Client: Which surface of small ribosomal subunit protein uS9 does this nanobody cover?

The target sequence: MSDYIIKVGKRKTAIARAIIRKGSGKFLINGYPIELYPIEILREKMLEPIRILGDRSKEIDIDVNVHGGGNTGQADATRTAMAKAIIEYFKDSDLEAEIRAYDRSMLVNDVRRKMPKKPMGYGARAKRQKSYR

The starting nanobody: DVQLVESGGGLVQPGGSLRLSCAASGRTSSIYAMGWFRQAPGKEREFIGAIILSNGNLYYALSEKGRFTISRDNSKNTLYLQMNSLRPEDTAVYYCAAISSNRRTGRISQYWGQGTLVTVSS

Folding the sequences together gives this model.
Amino acid sequence: MSDYIIKVGKRKTAIARAIIRKGSGKFLINGYPIELYPIEILREKMLEPIRILGDRSKEIDIDVNVHGGGNTGQADATRTAMAKAIIEYFKDSDLEAEIRAYDRSMLVNDVRRKMPKKPMGYGARAKRQKSYR
Amino acid sequence: DVQLVESGGGLVQPGGSLRLSCAASGRTSSIYAMGWFRQAPGKEREFIGAIILSNGNLYYALSEKGRFTISRDNSKNTLYLQMNSLRPEDTAVYYCAAISSNRRTGRISQYWGQGTLVTVSS
């Protein structure tokens, strides 16, 4: 089946691409389950969108491919890609509001590269400088 | 610098059993977890299961519950995959994988073996 959504998260040089589709609750980073990620603080950070989603997380699979940057940047990029993916998949404004209330930065890409096409949003639709040096 | 070498693949009849081995060498003290994956022709690589070496915790994909068992021999740095009640759809290249983690720097690396072919056919 090809019913899937792709979202991108970025943190400095780290770029994460999340593919979300109907599934059974499988969440992968670079081919392996996020639950097996060795660094607990970063593992829990990456799982935050799934924890906010709650039981509906069992309805989806997310496969994240992430490259570049260091471990923290990759975890941040992954978290952002996953958060954007679940928001788009479920199209649930209460879910989006809950994610923003938890940590607004979860939905904001680092806009050094490749971000100018998407407006940076947090809370109200505040405008940010789109160009970076 | 971890090397993984799988062995034990081959041709087996439906309903049969097979045990795969994965020998780890090199900087094996840095290995955090070892696991098994497989890739059937035309399909995505799929996770089978893994073990965290420090505590022995096992994780299995739900689709493989009950038929496949992961174990290891600590003294030989060898991971095993026991496969029972094999079906033609289990035909795939089976890969051993390792996740290494440097406790001081936090660097995480993935290592993969070359794969061993399992064919289930009458």
């Amino acid at each position: 089946m090809s019913d899937y959504i792709i979202k991108v998260g970025k943190r400095k040089t780290a770029i994460a691409r999340a593919i979300i589709r109907k599934g059974s609750g499988k969440f992968l980073i670079n081919g392996y389950p996020i639950e097996l990620y060795p660094i607990e603080i970063l593992r829990e950070k990456m799982l935050e969108p799934i924890r906010i989603l709650g039981d509906r997380s069992k309805e989806i699979d997310i496969d994240v491919n992430v490259h570049g940057g260091g471990n923290t940047g990759q975890a941040d990029a992954t978290r952002t890609a996953m958060a954007k993916a679940i928001i788009e998949y479920f199209k649930d404004s209460d879910l989006e509001a809950e994610i923003r209330a938890y940590d607004r930065s979860m939905l904001v890409n680092d806009v050094r590269r490749k971000m100018p096409k998407k407006p940076m949003g947090y809370g109200a639709r505040a405008k940010r400088q789109k160009s970076y040096r | 610098d971890v090397q993984l070498v799988e062995s034990g693949g081959g041709l087996v009849q439906p309903g049969g059993s097979l045990r795969l081995s994965c020998a780890a060498s090199g900087r094996t003290s840095s290995i955090y977890a070892m696991g098994w994956f497989r890739q059937a022709p035309g399909k995505e690589r799929e996770f089978i299961g893994a073990i965290i070496l420090s505590n022995g915790n096992l994780y299995y994909a739900l689709s493989e519950k009950g038929r496949f068992t992961i174990s290891r021999d600590n003294s030989k740095n060898t991971l095993y995959l026991q496969m029972n009640s094999l079906r033609p759809e289990d035909t795939a290249v089976y890969y051993c994988a390792a996740i290494s983690s440097n406790r001081r720097t936090g660097r995480i690396s993935q290592y993969w073996g070359q794969g061993t072919l399992v064919t289930v056919s009458s």

Consultant: Mainly a loop running from target N30 to I39, plus N71 in a helix. Numbering is sequential along each chain, without an antibody scheme. All structures and outcomes here come from computation, not measurement. Each trial is compared with the reference, the best design so far.

Client: Binder I52, in CDR2, rests against target L36. Would you expect I52F to destabilise the complex?

Consultant: Yes, it is likely much less stable. No reliable binding arrangement emerges, so I can only suggest that the ring fits poorly there.

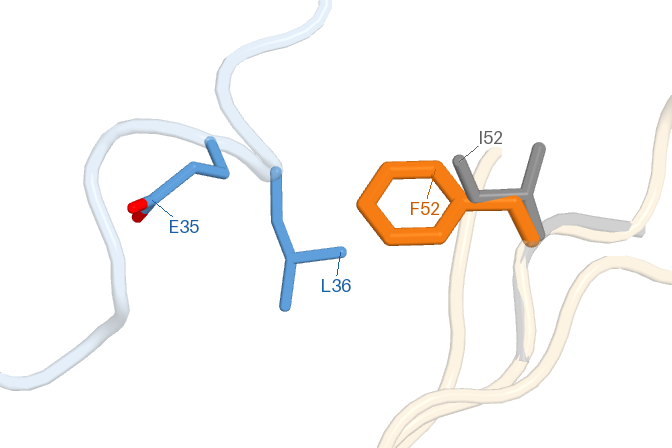
I52F overlaid on the reference pose near target E35 and L36, with the old side chain gray, the new one orange and target residues blue. Throughout, dashed lines are the polar contacts of just the one model drawn; only those that persist from model to model count as bonds in the text.

Client: Binder Y59, also in CDR2, touches target L36 just as I52 does. Is it true that I52W with Y59F would leave binding unaffected?

Consultant: No, predicted binding drops. The nanobody sits differently, with W52 against target L42, K45 and T72, and F59 against target K45, E48 and Y102. The pair may spoil the fit around target L36, but this trial cannot separate the two mutations.

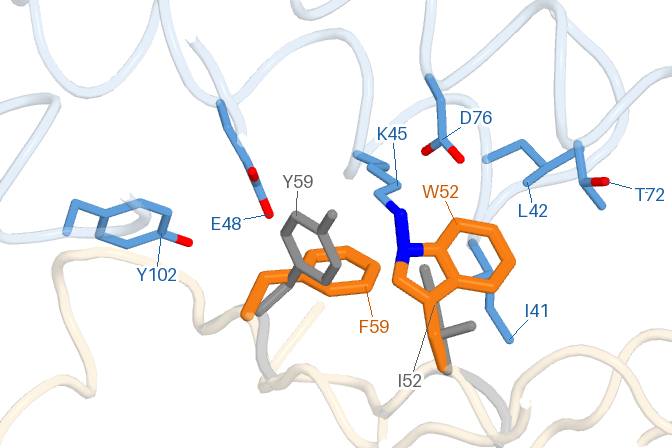
I52W and Y59F near target L42, K45, E48, T72 and Y102, with the old binder overlaid on the new pose.

Client: In CDR3, binder I108 lies against target Y37, P38 and I39. I'm curious whether I108Q holds the target more firmly than the reference does.

Consultant: No, far less firmly in the prediction, and the nanobody's placement becomes uncertain. A polar amide is probably a poor partner for this hydrophobic patch.

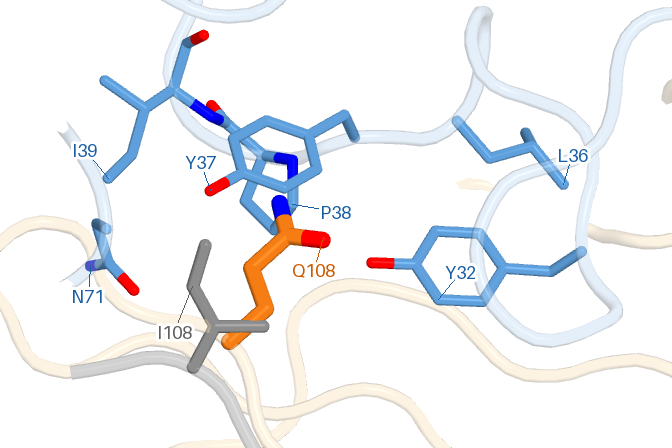
I108Q overlaid on the reference pose, near target Y37, P38 and I39.

Client: Suppose I108, on that same patch, changes along with binder R107, which has no consistent target contact. Would R107F with I108L destabilise the complex?

Consultant: Yes, a large loss of stability is expected, with no dependable pose to inspect. Leucine is still hydrophobic but branches differently, while phenylalanine removes a charge. Either mutation, or both, could be responsible.

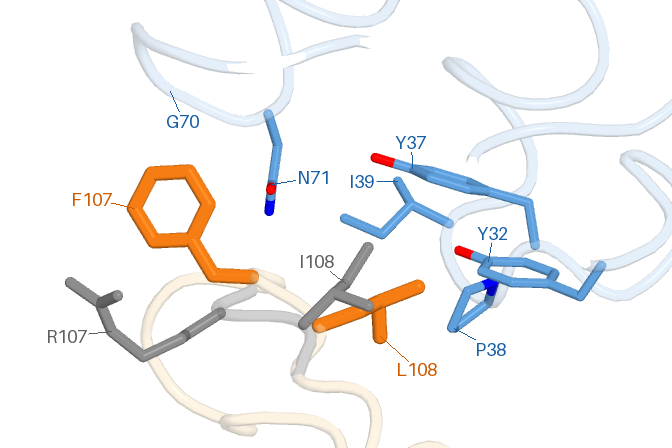
R107F and I108L overlaid on the reference pose, near target Y37, P38, I39 and N71.

Client: Back at binder I52, beside target L36, would I52L leave binding unaffected?

Consultant: No, computed binding falls sharply, and the arrangement is unresolved. The two side chains match in size, which suggests that shape matters here.

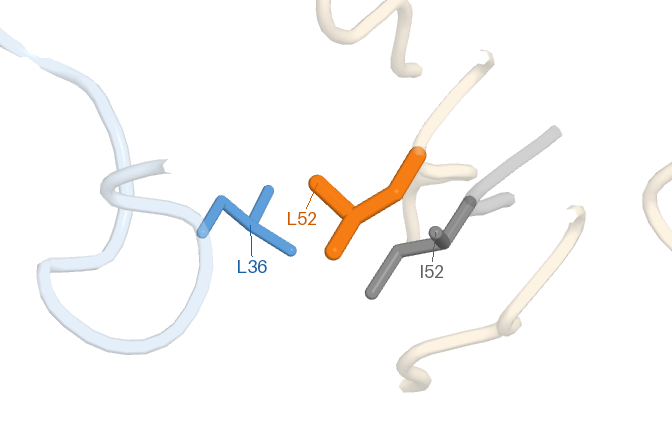
I52L beside target L36.

Client: Binder I99, in CDR3, contacts target Y32 and P38. Does I99W leave the target more firmly bound?

Consultant: No, it is predicted to be much less firmly bound. The new contacts can't be placed, but tryptophan may be too bulky for that space.

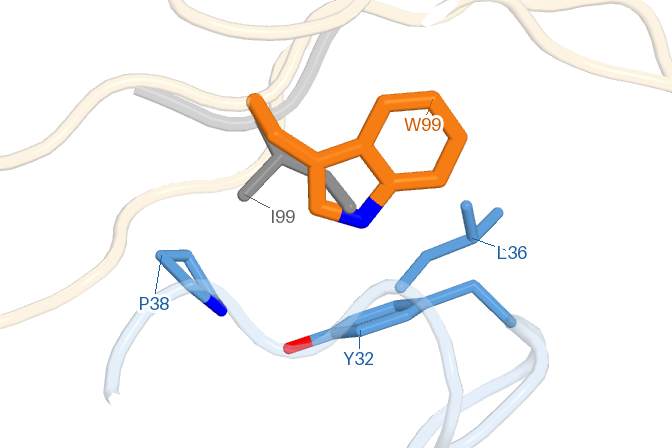
I99W overlaid on the reference pose, near target Y32, L36 and P38.

Client: Would you expect I99L, at that same contact with target Y32 and P38, to destabilise the complex?

Consultant: Yes, the predicted loss is large, again without a trustworthy pose. Bulk alone therefore can't explain this position. Isoleucine's branching close to the backbone may be what fits.

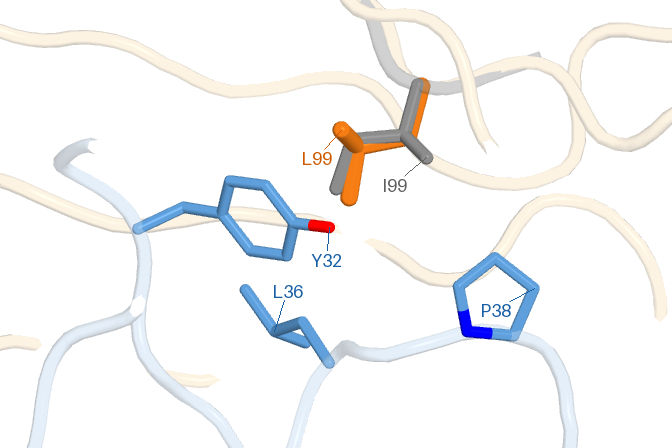
I99L overlaid on the reference pose, near target Y32, L36 and P38.

Client: In CDR3, binder G106 makes a backbone hydrogen bond to target N71. Binder Q110 hydrogen-bonds to the backbone of target N30 and touches target Y32. Would G106Y with Q110L leave binding unaffected?

Consultant: No, predicted binding rises, and both mutations enter the reference. Y106 keeps the backbone bond to target N71. L110 gives up the bond to target N30 but stays against target Y32. Leucine may suit that aromatic ring, or replacing glycine may stiffen CDR3, but neither mutation can be credited alone.

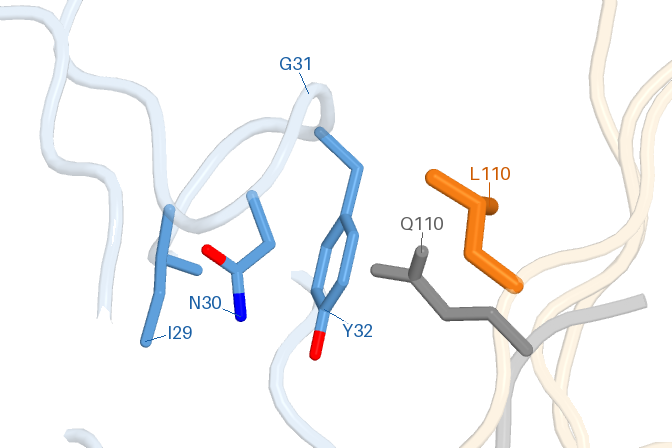
Q110L near target N30, G31 and Y32.

Client: In this reference, binder I52 has no persistent target contact. I'd like your view on whether I52R gives a firmer hold.

Consultant: No, the modelled hold is far weaker, with no clear placement. The contacts don't explain why. Since the other replacements here also fare poorly, isoleucine may support the shape of CDR2.

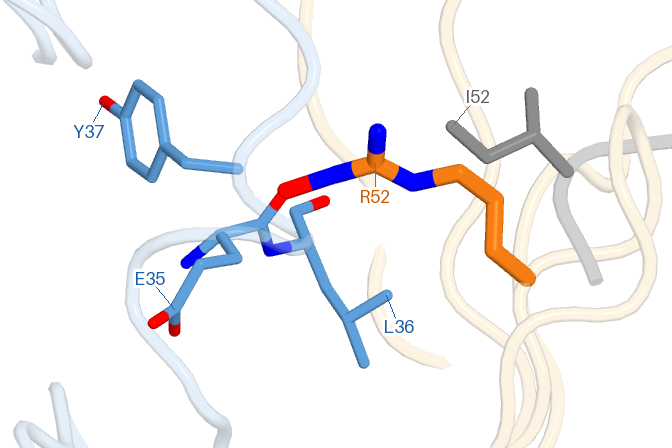
I52R near target E35, L36 and Y37.

Client: The binder's own Y32, in CDR1, leans on target P38. Would Y32M destabilise the complex?

Consultant: Yes, severely, according to the prediction, which settles on no convincing arrangement. Aromatic rings often stack well against proline, and flexible methionine probably can't replace that flat face.

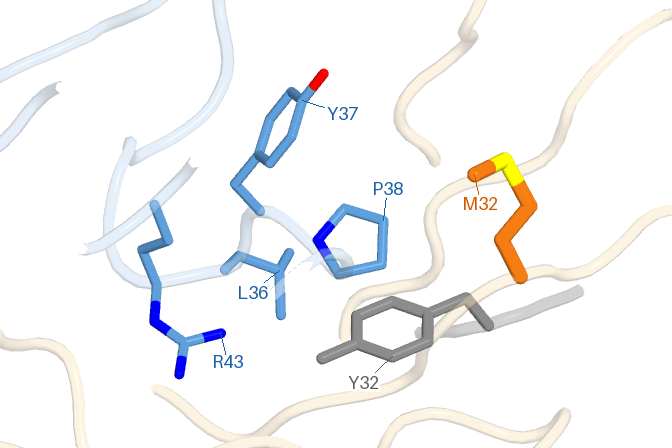
Binder Y32M near target L36, Y37, P38 and R43.

Client: Binder I99 still meets target Y32 and P38. Is it true that I99L, made in the current reference, would leave binding unaffected?

Consultant: No, expected binding drops steeply. L99 touches target Y32 and L36 but no longer P38, supporting the idea that isoleucine's shape helps it reach the proline.

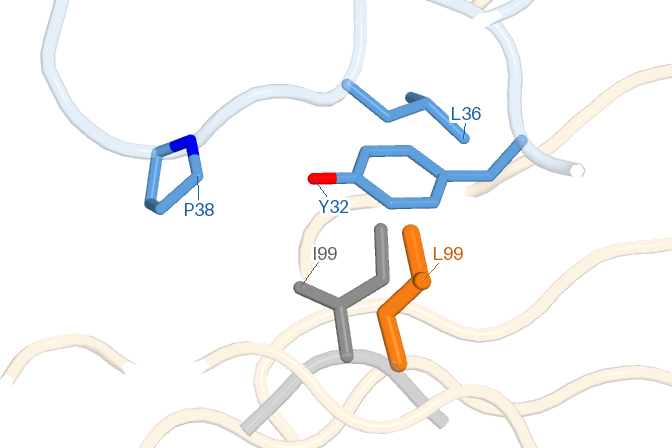
I99L near target Y32, L36 and P38.

Client: Does I108N, where the binder's isoleucine covers target Y37, P38 and I39, hold the target more firmly?

Consultant: No, the computed grip is much weaker, and no pose is credible. As with glutamine, burying an amide against these side chains probably costs more than it returns.

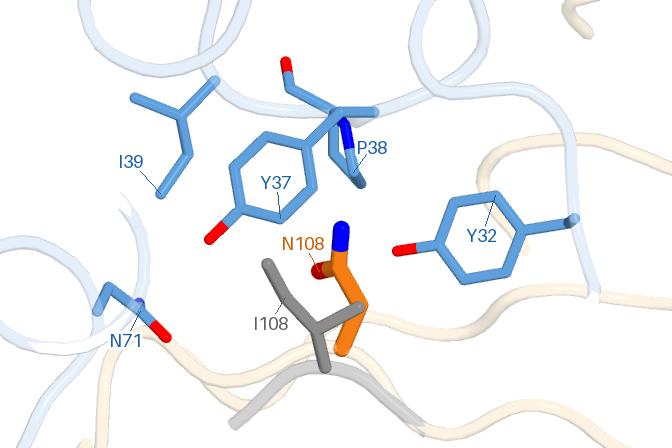
I108N overlaid on the reference pose, near target Y37, P38 and I39.

Client: Binder Y59 sits against target L36. Would you expect Y59L to destabilise the complex?

Consultant: No, the complex is likely stabilised, so Y59L joins the reference. L59 keeps the contact with target L36 and also reaches P33. The smaller aliphatic side chain may nestle more easily against these nonpolar residues.

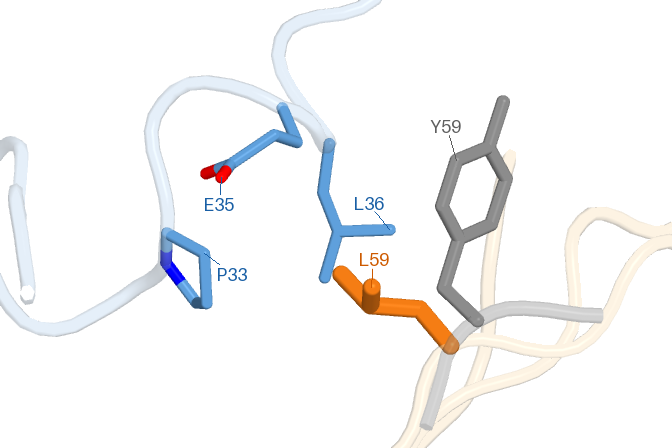
Y59L near target P33, E35 and L36.

Client: Binder S101, in CDR3, touches target P38. Would S101L leave binding unaffected?

Consultant: No, modelled binding rises, and this mutation is carried forward too. L101 contacts both target P38 and I39, plausibly covering hydrophobic surface that the small, polar serine leaves exposed.

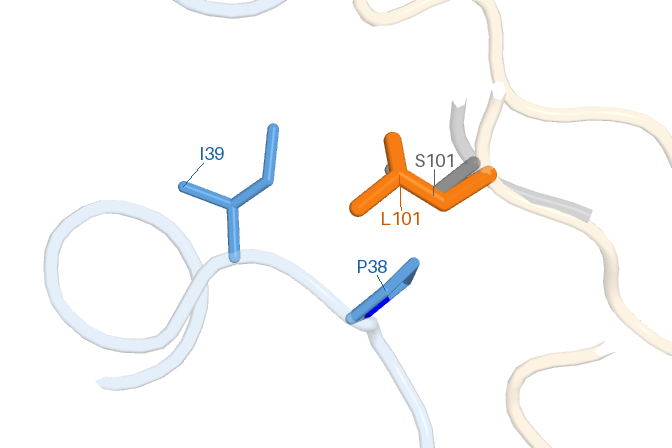
S101L beside target P38 and I39.

Client: Binder A50, in CDR2, abuts target L36. I'm curious whether A50M binds more firmly than the reference.

Consultant: No, it is predicted to bind about as firmly, so the reference keeps alanine. M50 still touches target L36. Binder L59 regains target P33, a contact absent from the current reference, but binder E44 loses a salt bridge with target R21 and binder I99 loses contact with target L36. These shifts may roughly cancel.

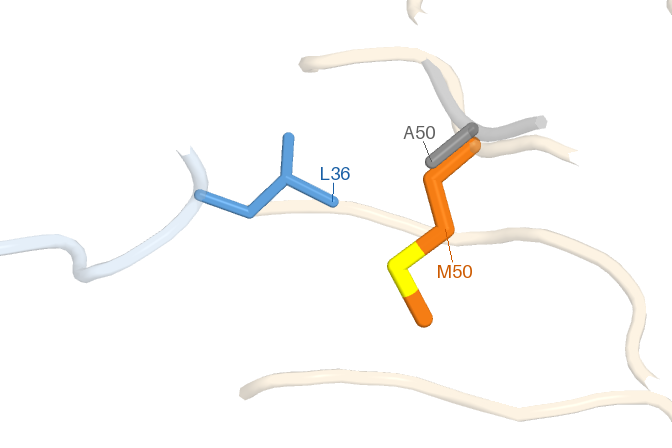
A50M beside target L36.

Client: Which design comes out best overall?

Consultant: The one carrying Y59L, S101L, G106Y and Q110L. Its predicted binding is far better than the starting design's, and its interface is modelled with confidence.

Its sequence: DVQLVESGGGLVQPGGSLRLSCAASGRTSSIYAMGWFRQAPGKEREFIGAIILSNGNLLYALSEKGRFTISRDNSKNTLYLQMNSLRPEDTAVYYCAAISLNRRTYRISLYWGQGTLVTVSS

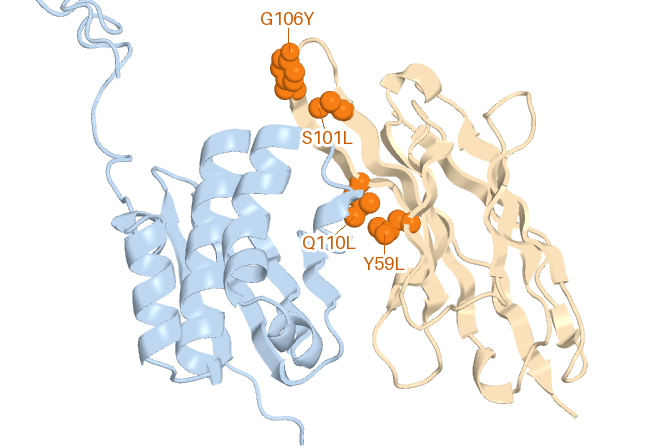
The whole final complex, with the target pale blue, the binder pale orange and side chains that differ from the start as orange spheres.

Client: So what does this target want from a binder?

Consultant: The predictions favor closely fitting, largely nonpolar side chains along the target loop. Binder F37, I99 and L110 cover target Y32. Binder F47 meets target P33 and joins A50, I52, L59 and I99 around target L36. Binder Y32, I99, L101 and I108 gather at target P38, with L101 and I108 extending to I39. Polar contacts come from binder E44 to target R21, and from the backbone of binder Y106 to target N71.

On the binder, they favor leucine at 59 and 101, and Y106 together with L110, while 50 accepts alanine or methionine. They also favor keeping tyrosine at 32 and isoleucine at 52, 99 and 108. They argue against polar amides at 108, methionine at 32, arginine at 52 and large rings at 52 or 99. Hydrophobicity alone appears insufficient: at 52 and 99, even exchanging isoleucine for leucine is predicted to cost a great deal.